# Varying a minibinder against a TetR family regulator

The target is a TetR family transcriptional regulator from Dyadobacter, possibly just one domain of it.

Target sequence: MARSKAFEPEERLEKAKCLFWQKGYNATSMQDLVETMGLNRGSIYDTYGDKHSLFLQCLRSYTETTFDDYLNVAGESKSPIKAVEKIIKKAAVRTIGEERTCMGVRSTFELASADEEVHAVLKDNTTKLTALLKDLLKKAQKADEISSKRDPGMLAHFIVSSFAGFWQFYLVYGDAELVHQQAEFLIKSIKK

Starting binder sequence: FDREMFNNFRKDFQQLYEILSRFANIIAELGENGEDYSRDLQRLRIIMIFFKEAMEDLLEEMGDGYEEVRELVRIYEDAYEIFSEAIKKYA

A model of the two together, with the target as the first chain:
Amino acid sequence: MARSKAFEPEERLEKAKCLFWQKGYNATSMQDLVETMGLNRGSIYDTYGDKHSLFLQCLRSYTETTFDDYLNVAGESKSPIKAVEKIIKKAAVRTIGEERTCMGVRSTFELASADEEVHAVLKDNTTKLTALLKDLLKKAQKADEISSKRDPGMLAHFIVSSFAGFWQFYLVYGDAELVHQQAEFLIKSIKK
Amino acid sequence: FDREMFNNFRKDFQQLYEILSRFANIIAELGENGEDYSRDLQRLRIIMIFFKEAMEDLLEEMGDGYEEVRELVRIYEDAYEIFSEAIKKYA
């Protein structure tokens, strides 16, 4: 692989993603991006487009990385219910580790109602995570790991909404132990 | 030996270690500046709990018969040593 570029686009995109993650879309200037990415404006525009296009690429990268993390921890177990447990624990780790800022939730409140492209990215990500959890819960029911009388679609929706709740609750109280306790309670609730 | 499962555990361990390192750095910086780091210390402690649980899951799923698994357990043991000292120092 001969390098035909002065920089790796993905490496510089990661720098922009971290900045948008910390400051949000509206508070981040193009000058902030120039300084953080170590690229002049021309190089940014040529590679990523305008600020909005760059942000969408960052948001897609963020949501894809987040989803891949859930897939990876789910793959650490052959047991479908243990895979669900690992996803829930990963969400708690992310909540505590993201310094009370979730790019997905922040983008939802800041942008999604007025920005159809941001909304579409967030909807796609939420739909994929819900589908993954629903599939795992159906498999857990078939394996007699949880009750087959419960609606796996509603359980999946409840789990996903709880993740947003972890972040919101953590933002308000700043209590990592409570986030951990909420995750354990959710796990116990799913297993009955 | 399930290589894909092992690689997933390795990635999770790497991410947990990175989170711990970042919080330890934040705590050290805040401490040098005389600023309140109590919430960051709480984060460090709770992430250590998750890391211990991940190590326990690794052993449950893969056992301790493979040297590669034992190498990951040692990464956890290193993290425990380093970050428990950080917890004690700033407690």

All structures and binding outcomes described here were computed, not measured.

## Trial 1: R39→G

R39→G was predicted to weaken binding greatly. In binder helix 2, R39 had rested against target G174, and with glycine the complex could not be modelled reliably. Glycine removes the side chain and tends to destabilize helices, and either effect may have mattered. The starting design remained the running best.

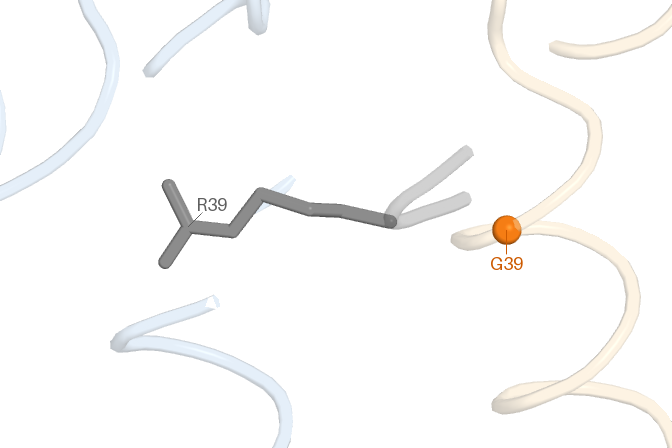
R39→G, with the old binder laid onto the new pose, the old side chain gray and the new residue orange; target residues, blue in close-ups, are too distant to appear. The close-ups each come from a single predicted structure, whose polar contacts are dashed; the text follows the consensus of the predictions, so the two can differ.

## Trial 2: E61→Y

With E61→Y in helix 2, the modelled interface deteriorated sharply. Like glutamate, tyrosine touched and hydrogen-bonded to target S77. Elsewhere, however, binder M5, Q15 and I47 lost contact with target K78, D69 and V93, respectively. The bulky ring may have shifted the binder, and the change was dropped.

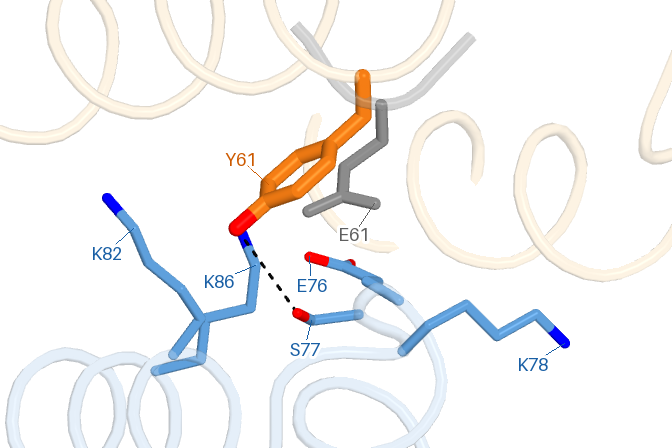
E61→Y with target E76, S77, K78, K82 and K86.

## Trial 3: Q42→S/E56→D/K88→E

Q42→S/E56→D/K88→E was expected to help and became the running best. In helix 2, Q42 had hydrogen-bonded to target D175 and the backbone of A176, whereas the shorter serine only grazed A176. Binder positions 56 (helix 2) and 88 (helix 3) had no steady target contact before or after.

Binder N8 gained hydrogen bonds with target N72 and G75, while binder F23 lost contact with target I96. This trial alone could not assign credit to any one change.

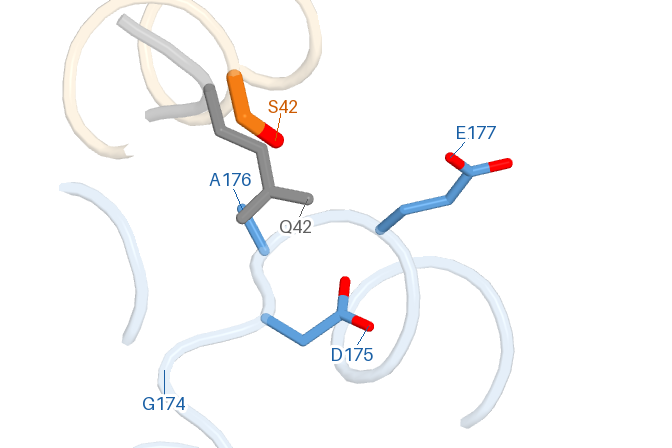
Q42→S with target G174, D175, A176 and E177.

## Trial 4: D56→E

The reversal D56→E was expected to hurt badly, so D56 stayed. Neither residue engaged the target steadily, but with glutamate, binder N8 lost its hydrogen bond to the backbone of target G75 and bonded differently to target N72. The shorter acid evidently mattered in this design, though the contacts did not explain how it acted from a distance.

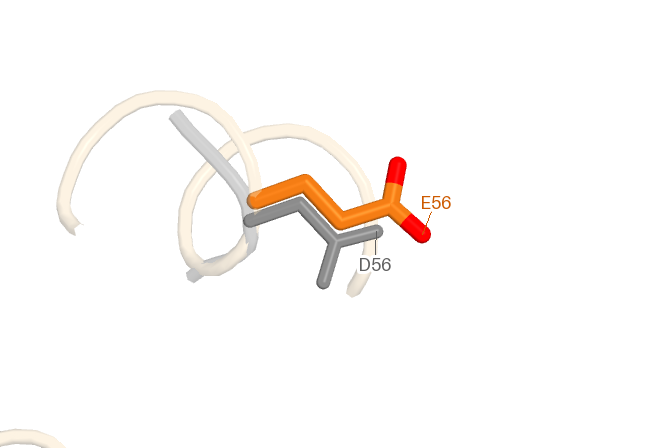
D56→E, with no target residue near enough to draw.

## Trial 5: S42→Q

The reversal S42→Q left predicted binding about the same. Glutamine recovered its packing and hydrogen bonds with target D175 and A176. Such bonds may add little when they merely replace bonds to water. The running best kept S42.

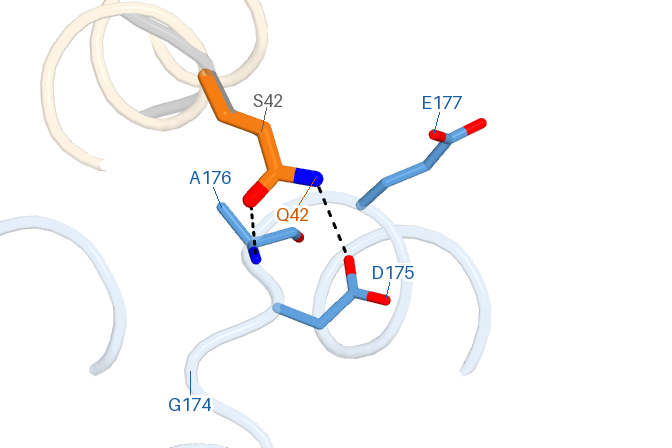
S42→Q with target G174, D175, A176 and E177.

## Trial 6: R22→Q

R22→Q, in helix 1, was predicted to weaken binding severely and was discarded. Arginine had hydrogen-bonded to the backbone of target G97. Glutamine is shorter and uncharged, so reach or charge may have mattered, but the variant's placement was too uncertain to tell.

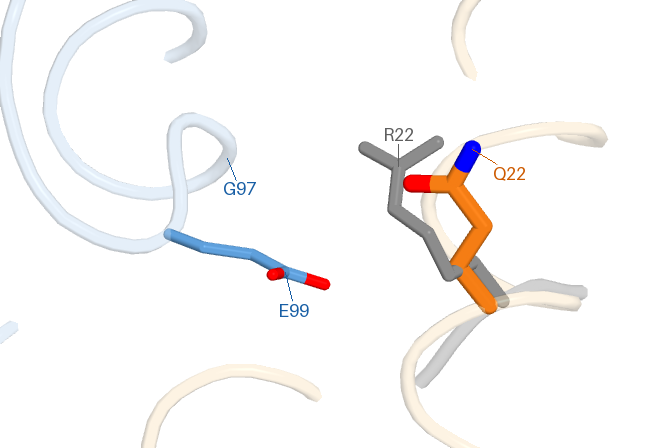
R22→Q with target G97 and E99.

## Trial 7: I26→K/I47→W/I49→Y

Under I26→K/I47→W/I49→Y, the modelled interface deteriorated greatly. In helix 1, K26 replaced packing against target E99 with a salt bridge. In helix 2, W47 kept isoleucine's contacts with target V93 and I96, reached G97 and hydrogen-bonded to the V93 backbone. Binder Y49 lost isoleucine's contact with target H180.

Binder L16 also parted from target V93, and binder F50 from target A92. Tryptophan may have crowded this hydrophobic patch, although its effect was not isolated. None of the changes was kept.

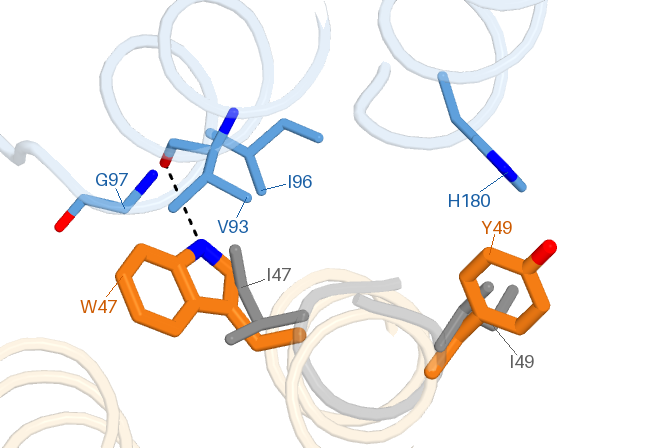
I47→W/I49→Y with target V93, I96, G97 and H180.

## Trial 8: V73→M

V73→M, in binder helix 3, was predicted to strengthen binding and was carried forward. Neither side chain made lasting contact with the target, so the interface offered no explanation. The longer, flexible methionine may have improved packing within the binder.

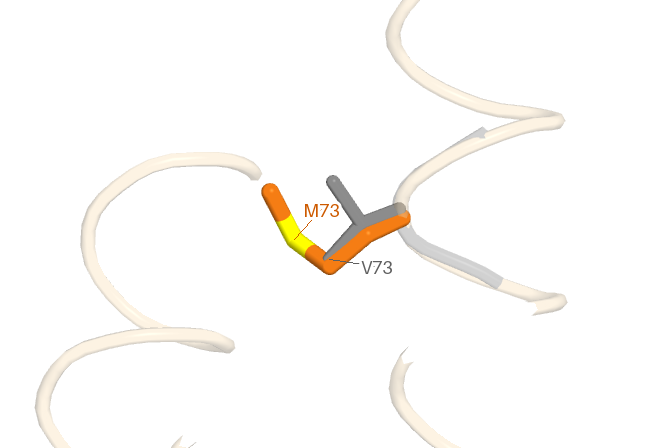
Binder V73→M, with no target residue near enough to draw.

## Trial 9: F23→L/M55→Y

With F23→L/M55→Y, the modelled interface improved, giving a new running best. In helix 1, F23 had lain against target G97, whereas the smaller leucine only brushed target E99. Position 55, in helix 2, had no steady target contact in either form.

Binder I26 gained packing against target E99, while binder R22 and R43 lost hydrogen bonds to the backbone of target G97 and E98, respectively. The R22 bond therefore seemed dispensable here. The helices may have settled differently, but the contributions of the two changes could not be separated.

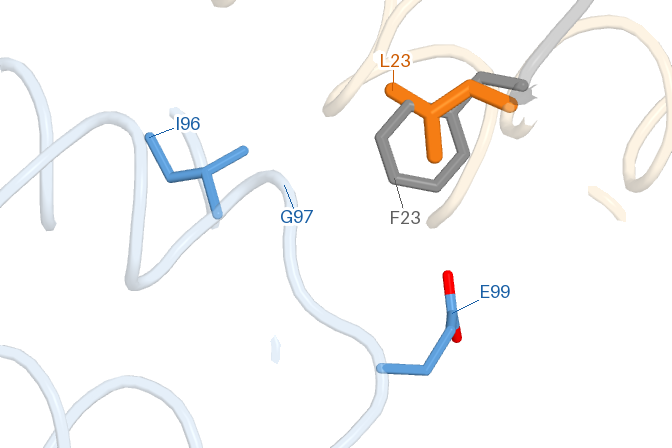
F23→L with target I96, G97 and E99.

## Trial 10: R39→Q/F50→K

R39→Q/F50→K, both in helix 2, was expected to hurt and was not kept. Q39 settled against target G174, which arginine only skimmed in the running best. F50 had nestled among target K89, A92, V93 and H180. Lysine still touched V93, hydrogen-bonded to H180 and formed a salt bridge with target E184, but gave up the ring's other packing. Polar contacts were perhaps a poor exchange for that broad surface, though Q39 may have contributed to the loss.

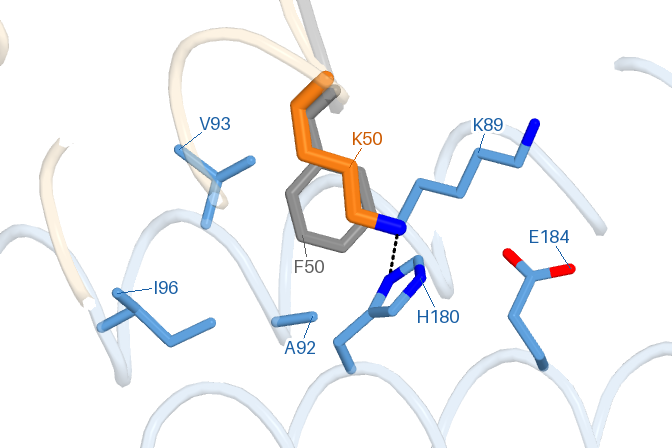
F50→K with target K89, A92, V93, I96, H180 and E184.

## Trial 11: F50→Y

Predicted binding hardly moved with F50→Y. Tyrosine preserved the ring's packing and added a hydrogen bond to target H180, while binder I49 lost contact with that histidine. The site appeared to accept either aromatic ring, and F50 stayed.

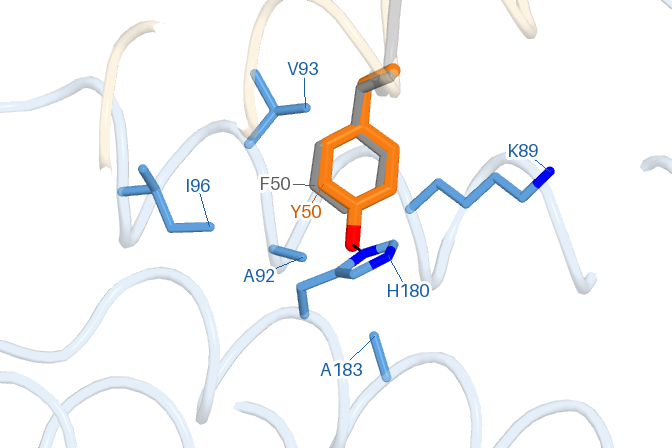
F50→Y with target K89, A92, V93, I96, H180 and A183.

## Trial 12: I49→S

I49→S was expected neither to help nor to hurt. Isoleucine had leaned on target H180, which serine scarcely reached, suggesting that this contact contributed little. The running best retained I49.

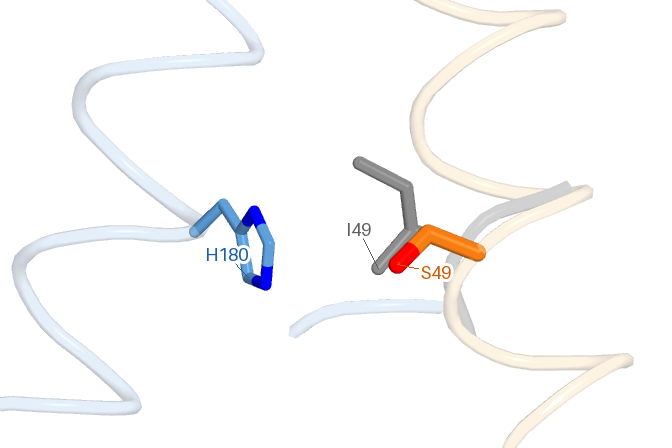
I49→S with target H180.

## Trial 13: I46→N/E53→I

I46→N/E53→I, both in helix 2, was predicted to weaken binding drastically and was rejected. I46 had sat among target I96, A176, E177 and H180. Binder E53 had formed a salt bridge with target K89, while lying near the like charge of target E184. No dependable binding arrangement emerged for the variant. A polar group at a packed site, the loss of the acid, or both could have been responsible.

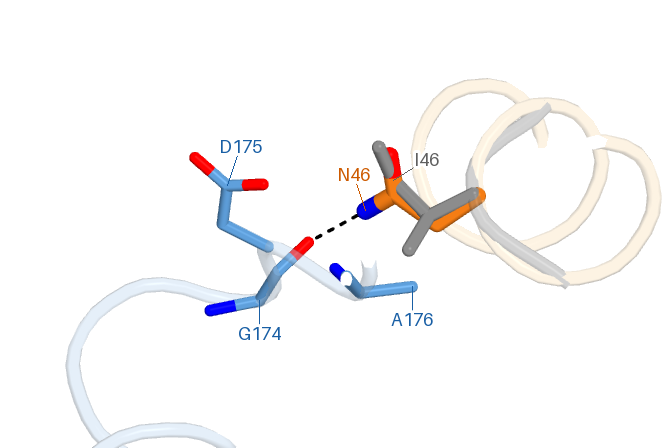
I46→N, with the old binder laid onto the new pose, beside target G174, D175 and A176.

## Trial 14: I46→M/E53→D

After I46→M/E53→D, the modelled interface was about as good as before. Methionine lost contact with target I96 but still met A176, E177 and H180. Aspartate kept the salt bridge to target K89 and remained near E184. Preserving hydrophobicity and charge seemed sufficient, and the running best was unchanged.

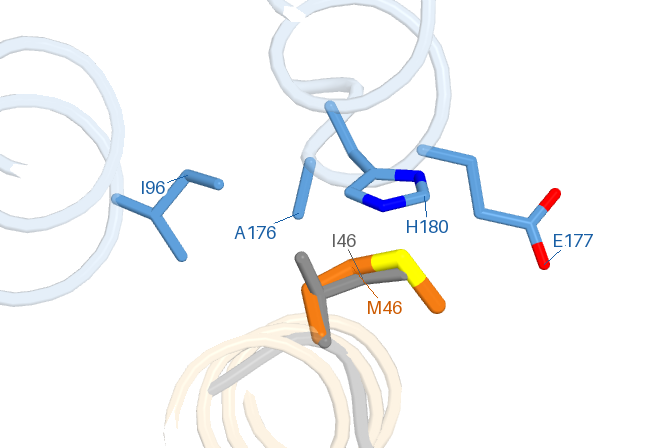
I46→M with target I96, A176, E177 and H180.

## Trial 15: I46→Q/E53→D/E61→Y

I46→Q/E53→D/E61→Y was expected to hurt greatly and was set aside. Of isoleucine's target partners, Q46 retained only E177. Binder D53 lacked the salt bridge to target K89, and binder Y61 touched target S77 without the hydrogen bond. Binder D2 and D12 also lost contact with target K78 and V73, respectively.

Because D53 had been tolerated alongside M46, and Y61 had fared badly alone, suspicion fell on the tyrosine and possibly the polar Q46.

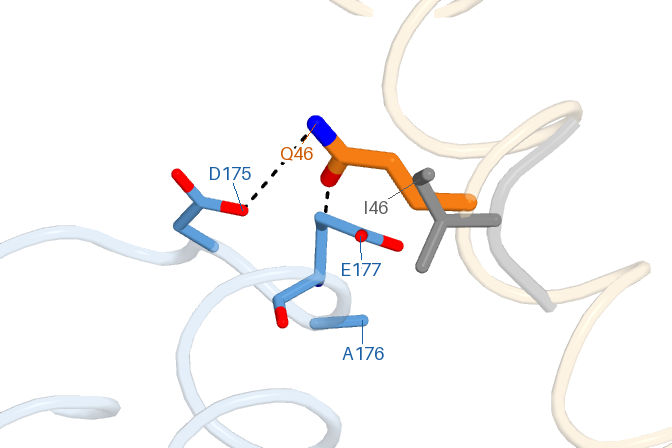
I46→Q, with the old binder laid onto the new pose, beside target D175, A176 and E177.

## The overall best design

The best design came from trial 9 and carried F23→L/Q42→S/M55→Y/E56→D/V73→M/K88→E. It was predicted to bind far better than the start.

Final binder sequence: FDREMFNNFRKDFQQLYEILSRLANIIAELGENGEDYSRDLSRLRIIMIFFKEAYDDLLEEMGDGYEEVRELMRIYEDAYEIFSEAIEKYA

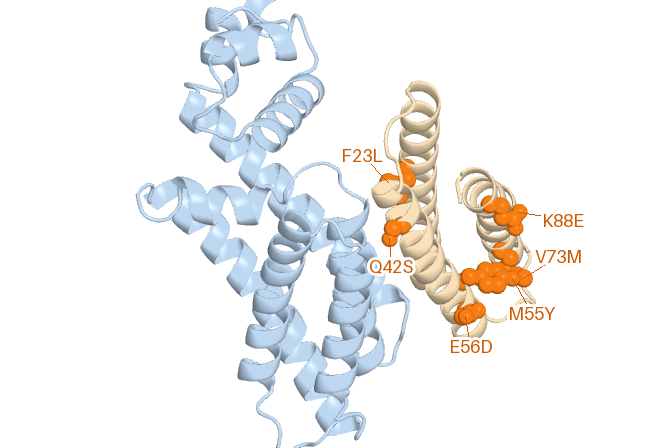
The final complex, with the target pale blue, the binder pale orange and side chains that differ from the start as orange spheres.

## What this target wants from a binder

The predictions favored a hydrophobic center on binder helix 2, with I46, I47 and F50 covering the target surface around V93, I96 and H180. Position 46 accepted isoleucine or methionine, and position 50 phenylalanine or tyrosine. Around this center, the favored designs had an acid at 53 facing target K89, glutamate at 61 beside target S77, and arginines at 22 and 39. Binder helix 1 added polar contacts through N8, D12 and Q15, which were never varied.

Away from the target, the predictions favored binder D56 and M73, and they also preferred L23 with Y55, tested only as a pair. Positions 42 and 49 tolerated serine.

The predictions argued against binder G39, Q22, E56 and Y61. Less certainly, because these came with other changes, they disfavored polar amides at 46, tryptophan at 47, lysine at 50 and isoleucine at 53. Added hydrogen bonds or salt bridges did not reliably improve predicted binding, especially when hydrophobic packing was lost.